Side-chain replacements in a minibinder for the LOXL4 SRCR domain

The starting design was a 74-residue minibinder set against an SRCR domain of human lysyl oxidase homolog 4 (LOXL4). Nothing here rests on binding measurements: every structure and every outcome was computed.

Target sequence: VRLAGGRIPEEGLLEVQVEVNGVPRWGSVCSENWGLTEAMVACRQLGLGFAIHAYKETWFWSGTPRAQEVVMSGVRCSGTELALQQCQRHGPVHCSHGGGRFLAGVSCM

Starting binder sequence: GPLPRFHRARIHRIRQLQKDAGILFVELEDLDTGRRHRLLAIIHENRLYVFDAKGRQVVLPDPNARRELRDFHQ

Here is the predicted structure of the unmutated complex.
């Protein structure tokens, strides 16, 4: 996992790596149902402390997002997971609006 | 390295961050060292999980502190 487009290293658009047919692929997370619980897991996975905000729109990046493909959607975490990839998610990726500006981001502290 | 452990602890503040997910922000004093810590406590399926700011799982054996966190959640 990594962050892109933030003004400081502790915030930005979330980029996650998933395996597709055994090959690692980086991409974005659909922000439908994205909340503080999921952001907490993301910040933990990043090693950046606790989540203070869960962003559902990509207002905080300063340029074009690097990862435009959505690789996770329907992410639902208990909050106890060590990585987003361990949370429940859609089997096939499904994002109602195709991602666009509705990609998941975090602010950690 | 070994997980952080707080055998004797005093909770100074509990703040519910997300009621439906059982997420609590906790300010805790380790009575053995006198140091204060900010922790995340999560109650899920009647189990208590505690994480520090570095994302490490914290061992909190102090039964009074555990009861305070469980009572606050309810």
């Amino acid at each position: 996992v990594r962050l892109a487009g933030g003004r400081i290293p502790e915030e930005g658009l979330l980029e996650v790596q998933v395996e597709v047919n055994g090959v690692p692929r980086w991409g974005s997370v659909c922000s439908e149902n994205w909340g503080l619980t999921e952001a907490m897991v993301a910040c933990r996975q990043l090693g950046l402390g606790f989540a203070i905000h869960a962003y559902k729109e990509t207002w905080f990046w300063s340029g074009t997002p690097r990862a435009q493909e959505v690789v996770m959607s329907g992410v639902r975490c208990s909050g106890t997971e060590l990585a987003l990839q361990q949370c429940q998610r859609h089997g096939p990726v499904h994002c109602s609006h195709g991602g666009g500006r509705f990609l998941a981001g975090v602010s950690c502290m | 390295g070994p997980l952080p452990r707080f055998h004797r602890a005093r909770i100074h503040r509990i703040r519910q961050l997300q009621k439906d997910a059982g997420i609590l922000f906790v300010e805790l004093e380790d009575l053995d060292t006198g140091r204060r810590h900010r922790l995340l406590a999560i109650i899920h399926e009647n189990r208590l999980y505690v994480f520090d700011a570095k994302g490490r799982q914290v061992v909190l054996p102090d039964p009074n502190a555990r009861r305070e966190l469980r009572d606050f959640h309810q």

The binder met the target mainly with three of its strands. On strand 2, I23 rested against T37 in a target helix, and F25 against F50 in a target strand. On strand 3, L40 lay against target M40 and F50, while I42 and H44 met the target loop of S78, G79 and T80. On strand 4, Y49 and F51 both leaned on target T80, and F51 also reached target R44. In the following binder loop, A53 touched target F50 and hydrogen-bonded, backbone to backbone, with target G49.

Each trial made its replacements in the reference, meaning the best design so far, and was compared with it. Replacements always name binder residues.

Trial 1. A21L lowered predicted affinity. The binder's loop residue A21 had only grazed target T37 and S78. Leucine offered more nonpolar surface, but the variant could not be placed reliably on the target, so no new contacts were available to explain the fall. The starting design remained the reference.

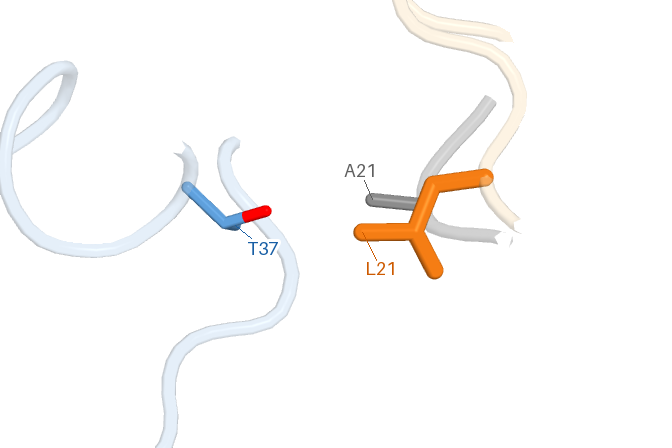
A21L beside target T37, with the old side chain in gray, the new one in orange and target residues in blue. Here and below, any dashes link polar atoms that lie close in one sampled model; the discussion ignores those that don't recur across predictions.

Trial 2. With Q18M+Y49L, predicted affinity fell. Binder Q18, in a loop, had brushed target L36 and T37, and Y49 had rested on target T80. The pair exchanged an amide for a greasy chain and an aromatic ring for a smaller branched group. The binding mode became uncertain, with neither replacement separately accountable, and both were dropped.

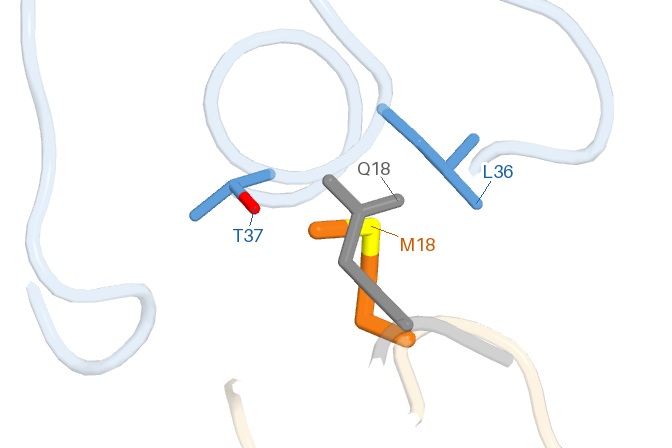
Q18M with target L36 and T37.

Trial 3. Predicted affinity fell with F51H, which was not kept. The binder's phenylalanine had lain against target R44 and T80, and the histidine variant had no dependable placement. A smaller, more polar ring may have been a poorer partner for the arginine's long side chain and the threonine's methyl group.

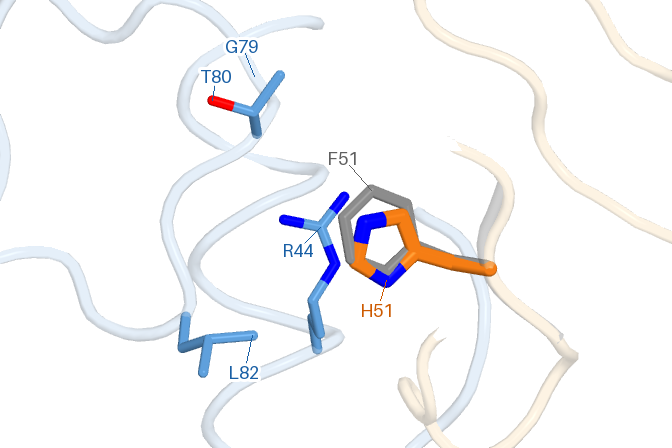
F51H, laid onto the earlier design's pose, with target R44, G79, T80 and L82.

Trial 4. I42L brought a fall in predicted affinity. Binder I42 had fitted against target G79 and T80, and with leucine the modelled complex was no longer trustworthy. The two side chains are equal in size and similarly hydrophobic, so shape probably mattered: isoleucine branches next to the backbone, which also suits a strand. Isoleucine stayed.

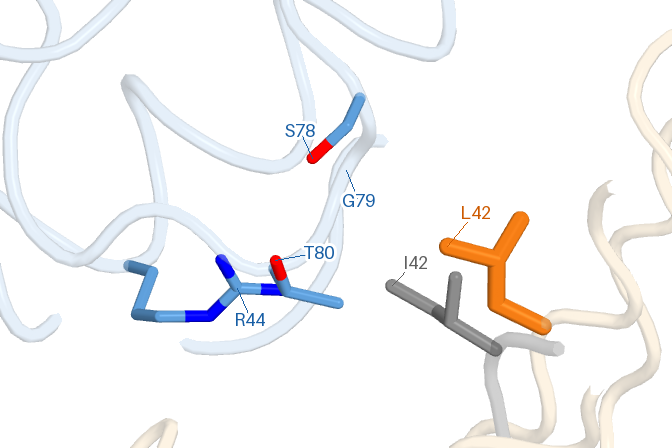
I42L with target R44, S78, G79 and T80.

Trial 5. For L40Q+F51L, predicted affinity went down. Binder L40 had met target M40 and F50, and binder F51 had met target R44 and T80. The variant put an amide next to a nonpolar patch and removed an aromatic ring. Either could have cost it a well-defined position on the target, and the reference was unchanged.

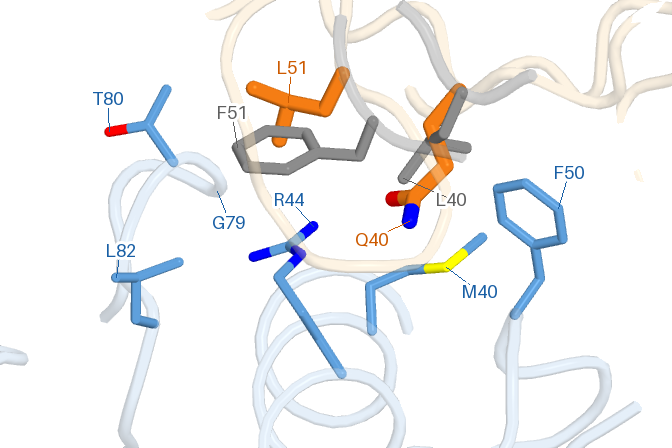
L40Q+F51L with target M40, R44, F50 and T80.

Trial 6. Q18M+F51L reduced predicted affinity and was set aside. The binder's light contact from Q18 to target L36 and T37, and its firmer one from F51 to target R44 and T80, gave way to an unresolved arrangement. Every variant lacking F51 had fared worse, which suggested that the phenyl ring mattered, although leucine had only been tried there alongside another replacement.

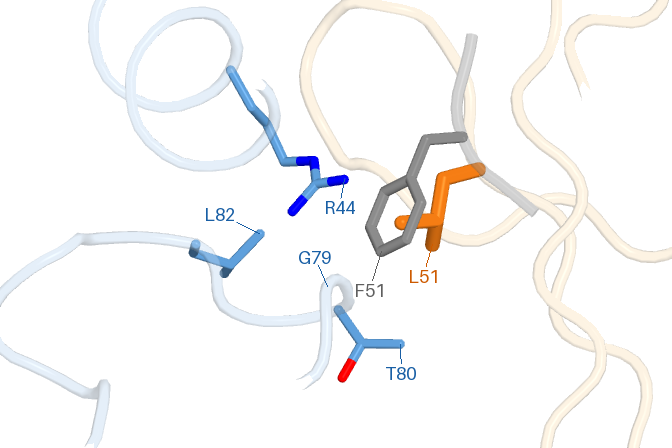
F51L with target R44, G79, T80 and L82.

Trial 7. Predicted affinity declined with A21Y. A large phenolic ring took the place of the binder methyl group that had skimmed target T37 and S78, and no credible complex emerged. The loop, as it then sat, may have had little room for bulk, though no contacts confirmed this. Alanine was retained.

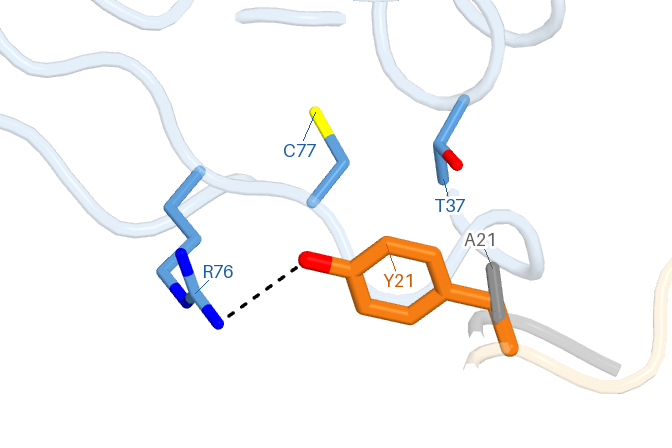
A21Y with target T37, R76 and C77.

Trial 8. L39I+Y49N sent predicted affinity down. Binder L39, on strand 3, had been marginal to target F50, whereas Y49 had lain against target T80. A short amide would cover that threonine less well than a ring, but the variant's position was uncertain and the change at 39 could also have contributed. Neither was carried forward.

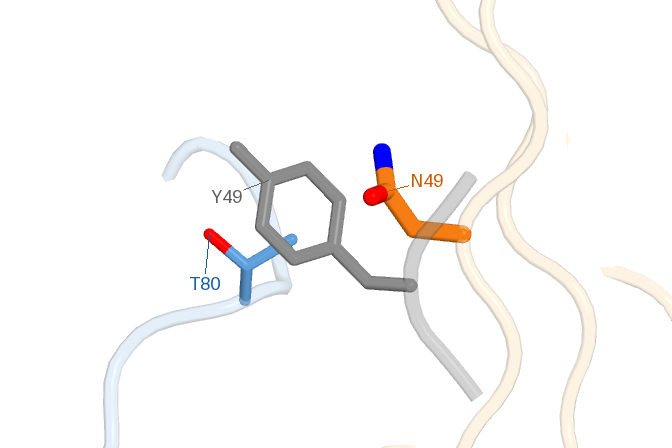
Y49N with target T80.

Trial 9. Under G55D, predicted affinity fell. The binder's loop glycine had been just within reach of target R44. Aspartate might in principle pair with an arginine, but the variant did not settle convincingly on the target. Glycine allows backbone angles that other residues resist, so the loop may have needed it, and it stayed.

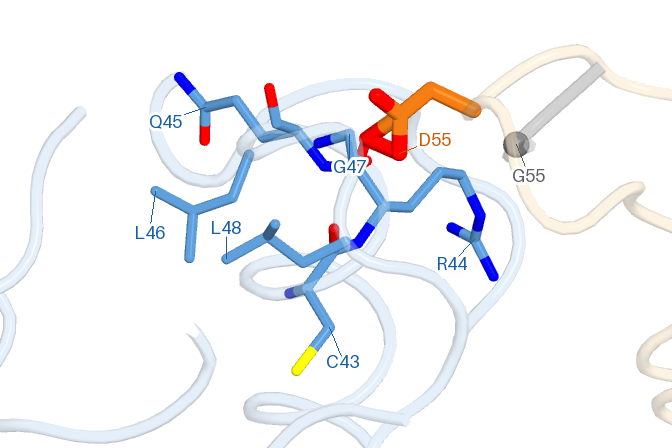
G55D with target R44 and its neighbors from C43 to L48.

Trial 10. R38H left predicted affinity about level. Arginine and histidine at this strand 3 position of the binder each made only glancing contact with target F50. The position appeared peripheral and tolerant of the exchange, and the reference kept R38.

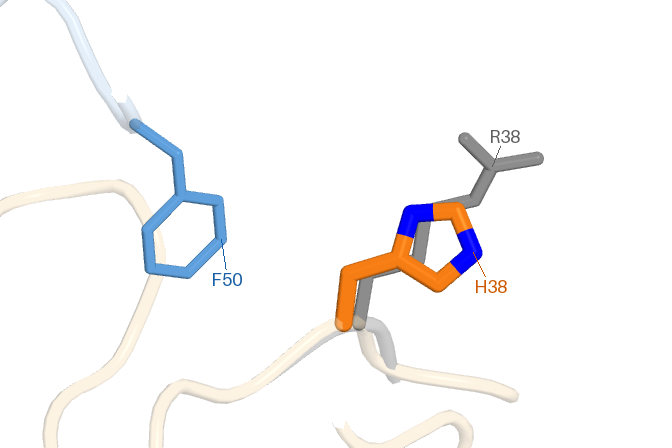
R38H with target F50.

Trial 11. L40A+D52N raised predicted affinity, and the variant became the reference. Binder A40 kept the leucine's contact with target F50 but no longer reached target M40, which binder I23 now met. N52, like the aspartate before it, only skirted target F50. Binder Q18 settled against target L36 and binder A21 gained a backbone hydrogen bond to target T37, while the bond between binder A53 and target G49 was lost. A smaller residue at 40 may have let the binder shift toward the helix, but removing the charge at 52 could also have helped, and neither replacement was tested alone.

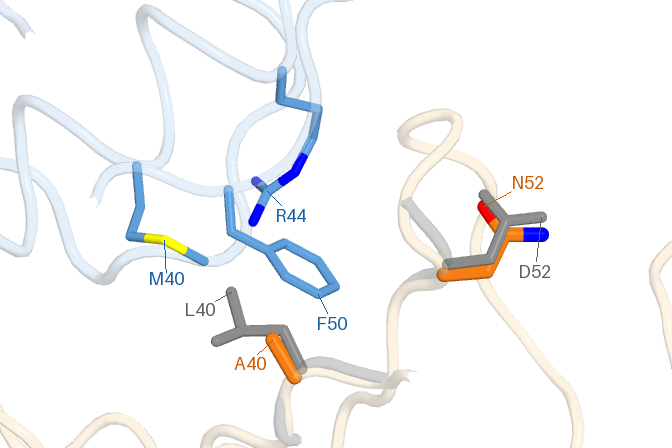
L40A+D52N with target M40, R44 and F50.

Trial 12. Predicted affinity dropped sharply with L39Q+A53S. Binder L39 had been at the fringe of target F50 and A53 had sat against it, and the variant lost any reliable placement. Both replacements added polar groups near that hydrophobic ring, and glutamine might also have unsettled the binder's own fold. Their shares could not be separated, and both were discarded.

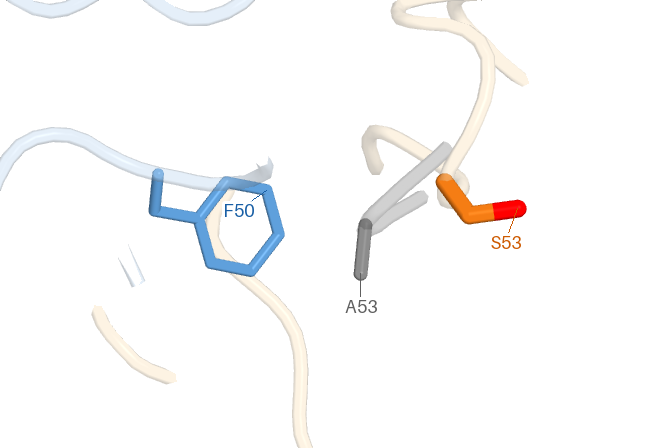
A53S, laid onto the earlier design's pose, with target F50.

Trial 13. A40I+Y49F produced a fall in predicted affinity and was not adopted. Binder I40 reached target M40 as well as F50, and binder F49 lay on target T80 as the tyrosine had. However, binder F25 came off target F50, Q18 came off target L36, and A21 traded its hydrogen bond to target T37 for simple contact. Renewed bulk at 40 may have displaced these neighbors, although the missing tyrosine hydroxyl could not be excluded as a cause.

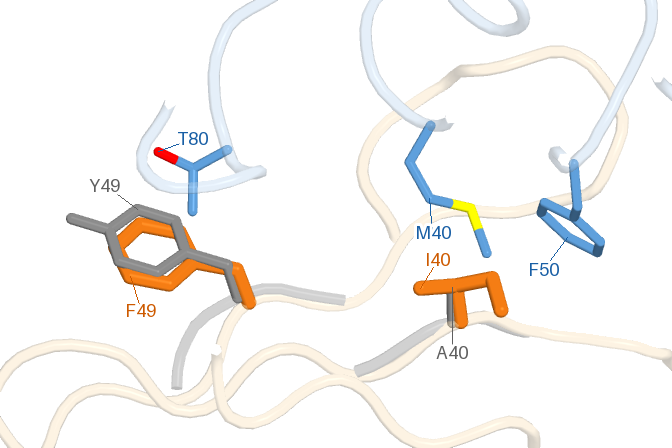
A40I+Y49F with target M40, F50 and T80.

Trial 14. With L17P, predicted affinity rose steeply, making this the new reference. Proline in this binder loop lay against target L36, just as leucine had. Binder I23 gained contact with target L36 and gave up T37, and binder A21 lost its hydrogen bond to target T37. These exchanges did not explain so large a rise. Proline restricts the backbone, so it may have held the loop in a shape suited to the helix while still offering a nonpolar surface.

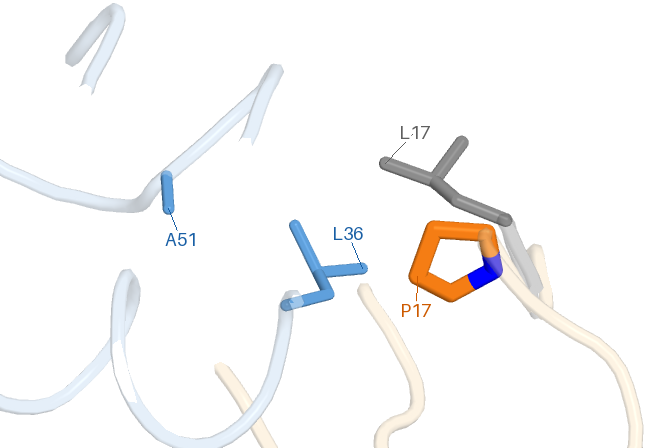
L17P with target L36 and A51.

Trial 15. A21L lifted predicted affinity and was carried forward. Where the binder's alanine had scarcely reached target T37, leucine made hydrophobic contact with target L36. Binder I23 regained target T37, while Q18 withdrew from target L36. The same replacement had lowered predicted affinity in trial 1, before L17P, L40A and D52N were present. Some combination of those had presumably positioned the loop so that a longer side chain could find a nonpolar partner.

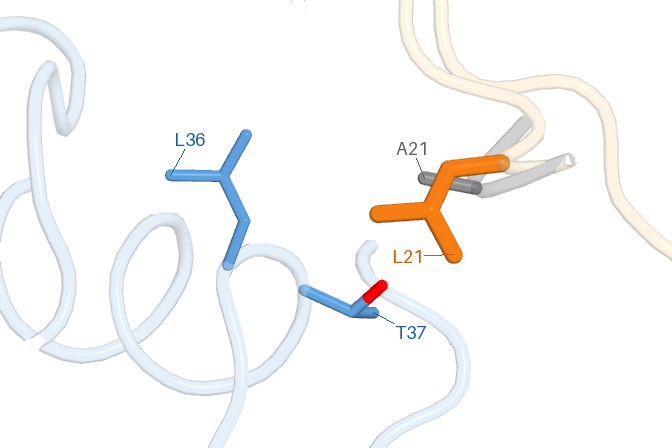
A21L with target L36 and T37.

Trial 16. Predicted affinity fell with I23S. The binder's isoleucine had spanned target L36, T37 and M40, whereas serine retained only a faint touch on M40. Binder P17 also lost target L36, and I42 lost target G79. New contacts from binder Q18, L21 and H44, to target L36, T37 and T80 respectively, did not compensate. A small polar group apparently could not cover this face of the helix, and I23 stayed.

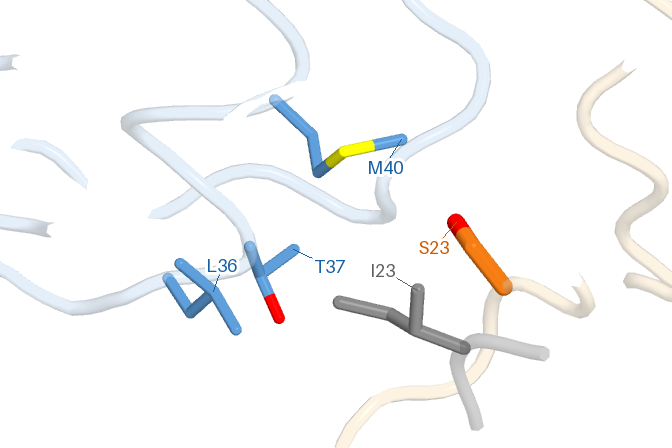
I23S with target L36, T37 and M40.

Trial 17. H44Y made no appreciable difference to predicted affinity. The tyrosine rested on target S78 as the binder's histidine had, and binder A53 picked up contact with target F50. Either ring seemed adequate against this small polar residue, and the reference kept H44.

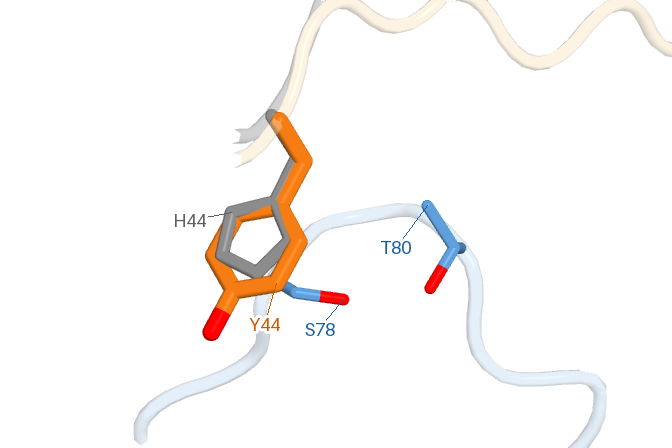
H44Y with target S78 and T80.

Trial 18. I42N caused a large fall in predicted affinity and was rejected. Binder I42 had lain against target G79 and T80, and the asparagine variant could not be located on the target with any assurance. Asparagine is polar and less suited to strands. Together with the smaller fall for leucine, this suggested that the site depended on both hydrophobicity and the shape of isoleucine.

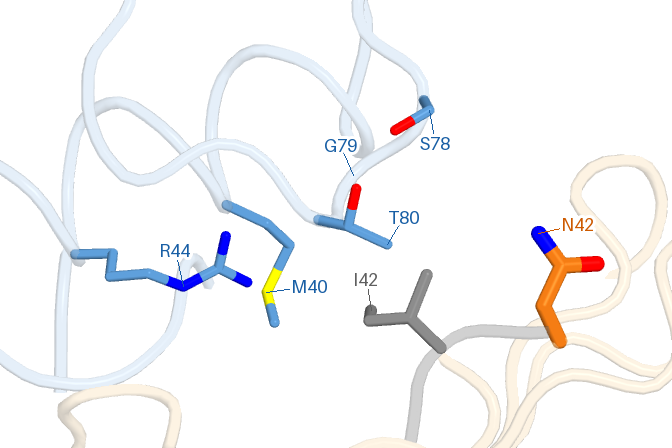
I42N, laid onto the earlier design's pose, with target M40, R44, S78, G79 and T80.

The best design overall came from trial 15 and carried L17P+A21L+L40A+D52N. Its predicted affinity was far above that of the start, and its interface was modelled with confidence. In that model, binder R38 hydrogen-bonded to the backbone of target M109, and the backbone bond between binder A53 and target G49 was present again.

Final binder sequence: GPLPRFHRARIHRIRQPQKDLGILFVELEDLDTGRRHRLAAIIHENRLYVFNAKGRQVVLPDPNARRELRDFHQ

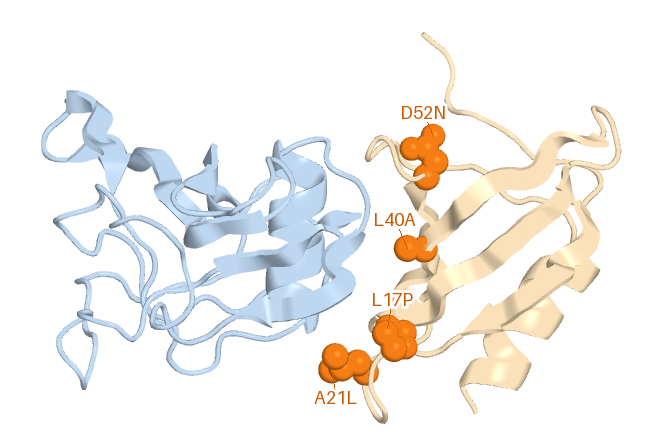
The whole final complex, with the target in pale blue, the binder in pale orange and the side chains that differ from the start as orange spheres.

Against the target helix, the predictions favored nonpolar cover for L36, T37 and M40. Binder I23 spanned that face, with proline at 17 and leucine at 21 meeting target L36. The leucine helped only once the other retained replacements were in place. Around target F50, they favored binder F25, which also reached target M40, beside a small alanine at binder position 40, although that alanine was only assessed together with N52. Against target G79, T80 and R44, they favored isoleucine at binder position 42 and phenylalanine at 51. Tyrosine at 49 also appeared preferable, on evidence from paired replacements only. Binder position 44 accepted histidine or tyrosine, and position 38 accepted arginine or histidine in the starting design.

The predictions argued against serine at binder position 23, leucine or asparagine at 42, histidine at 51 and aspartate at 55, as well as tyrosine at 21 in the starting design. Paired trials also cautioned against adding polar groups near target F50. Overall, they favored a hydrophobic binder face with side chains closely matched in shape to the target, and a loop, probably stiffened by proline, lying against target L36.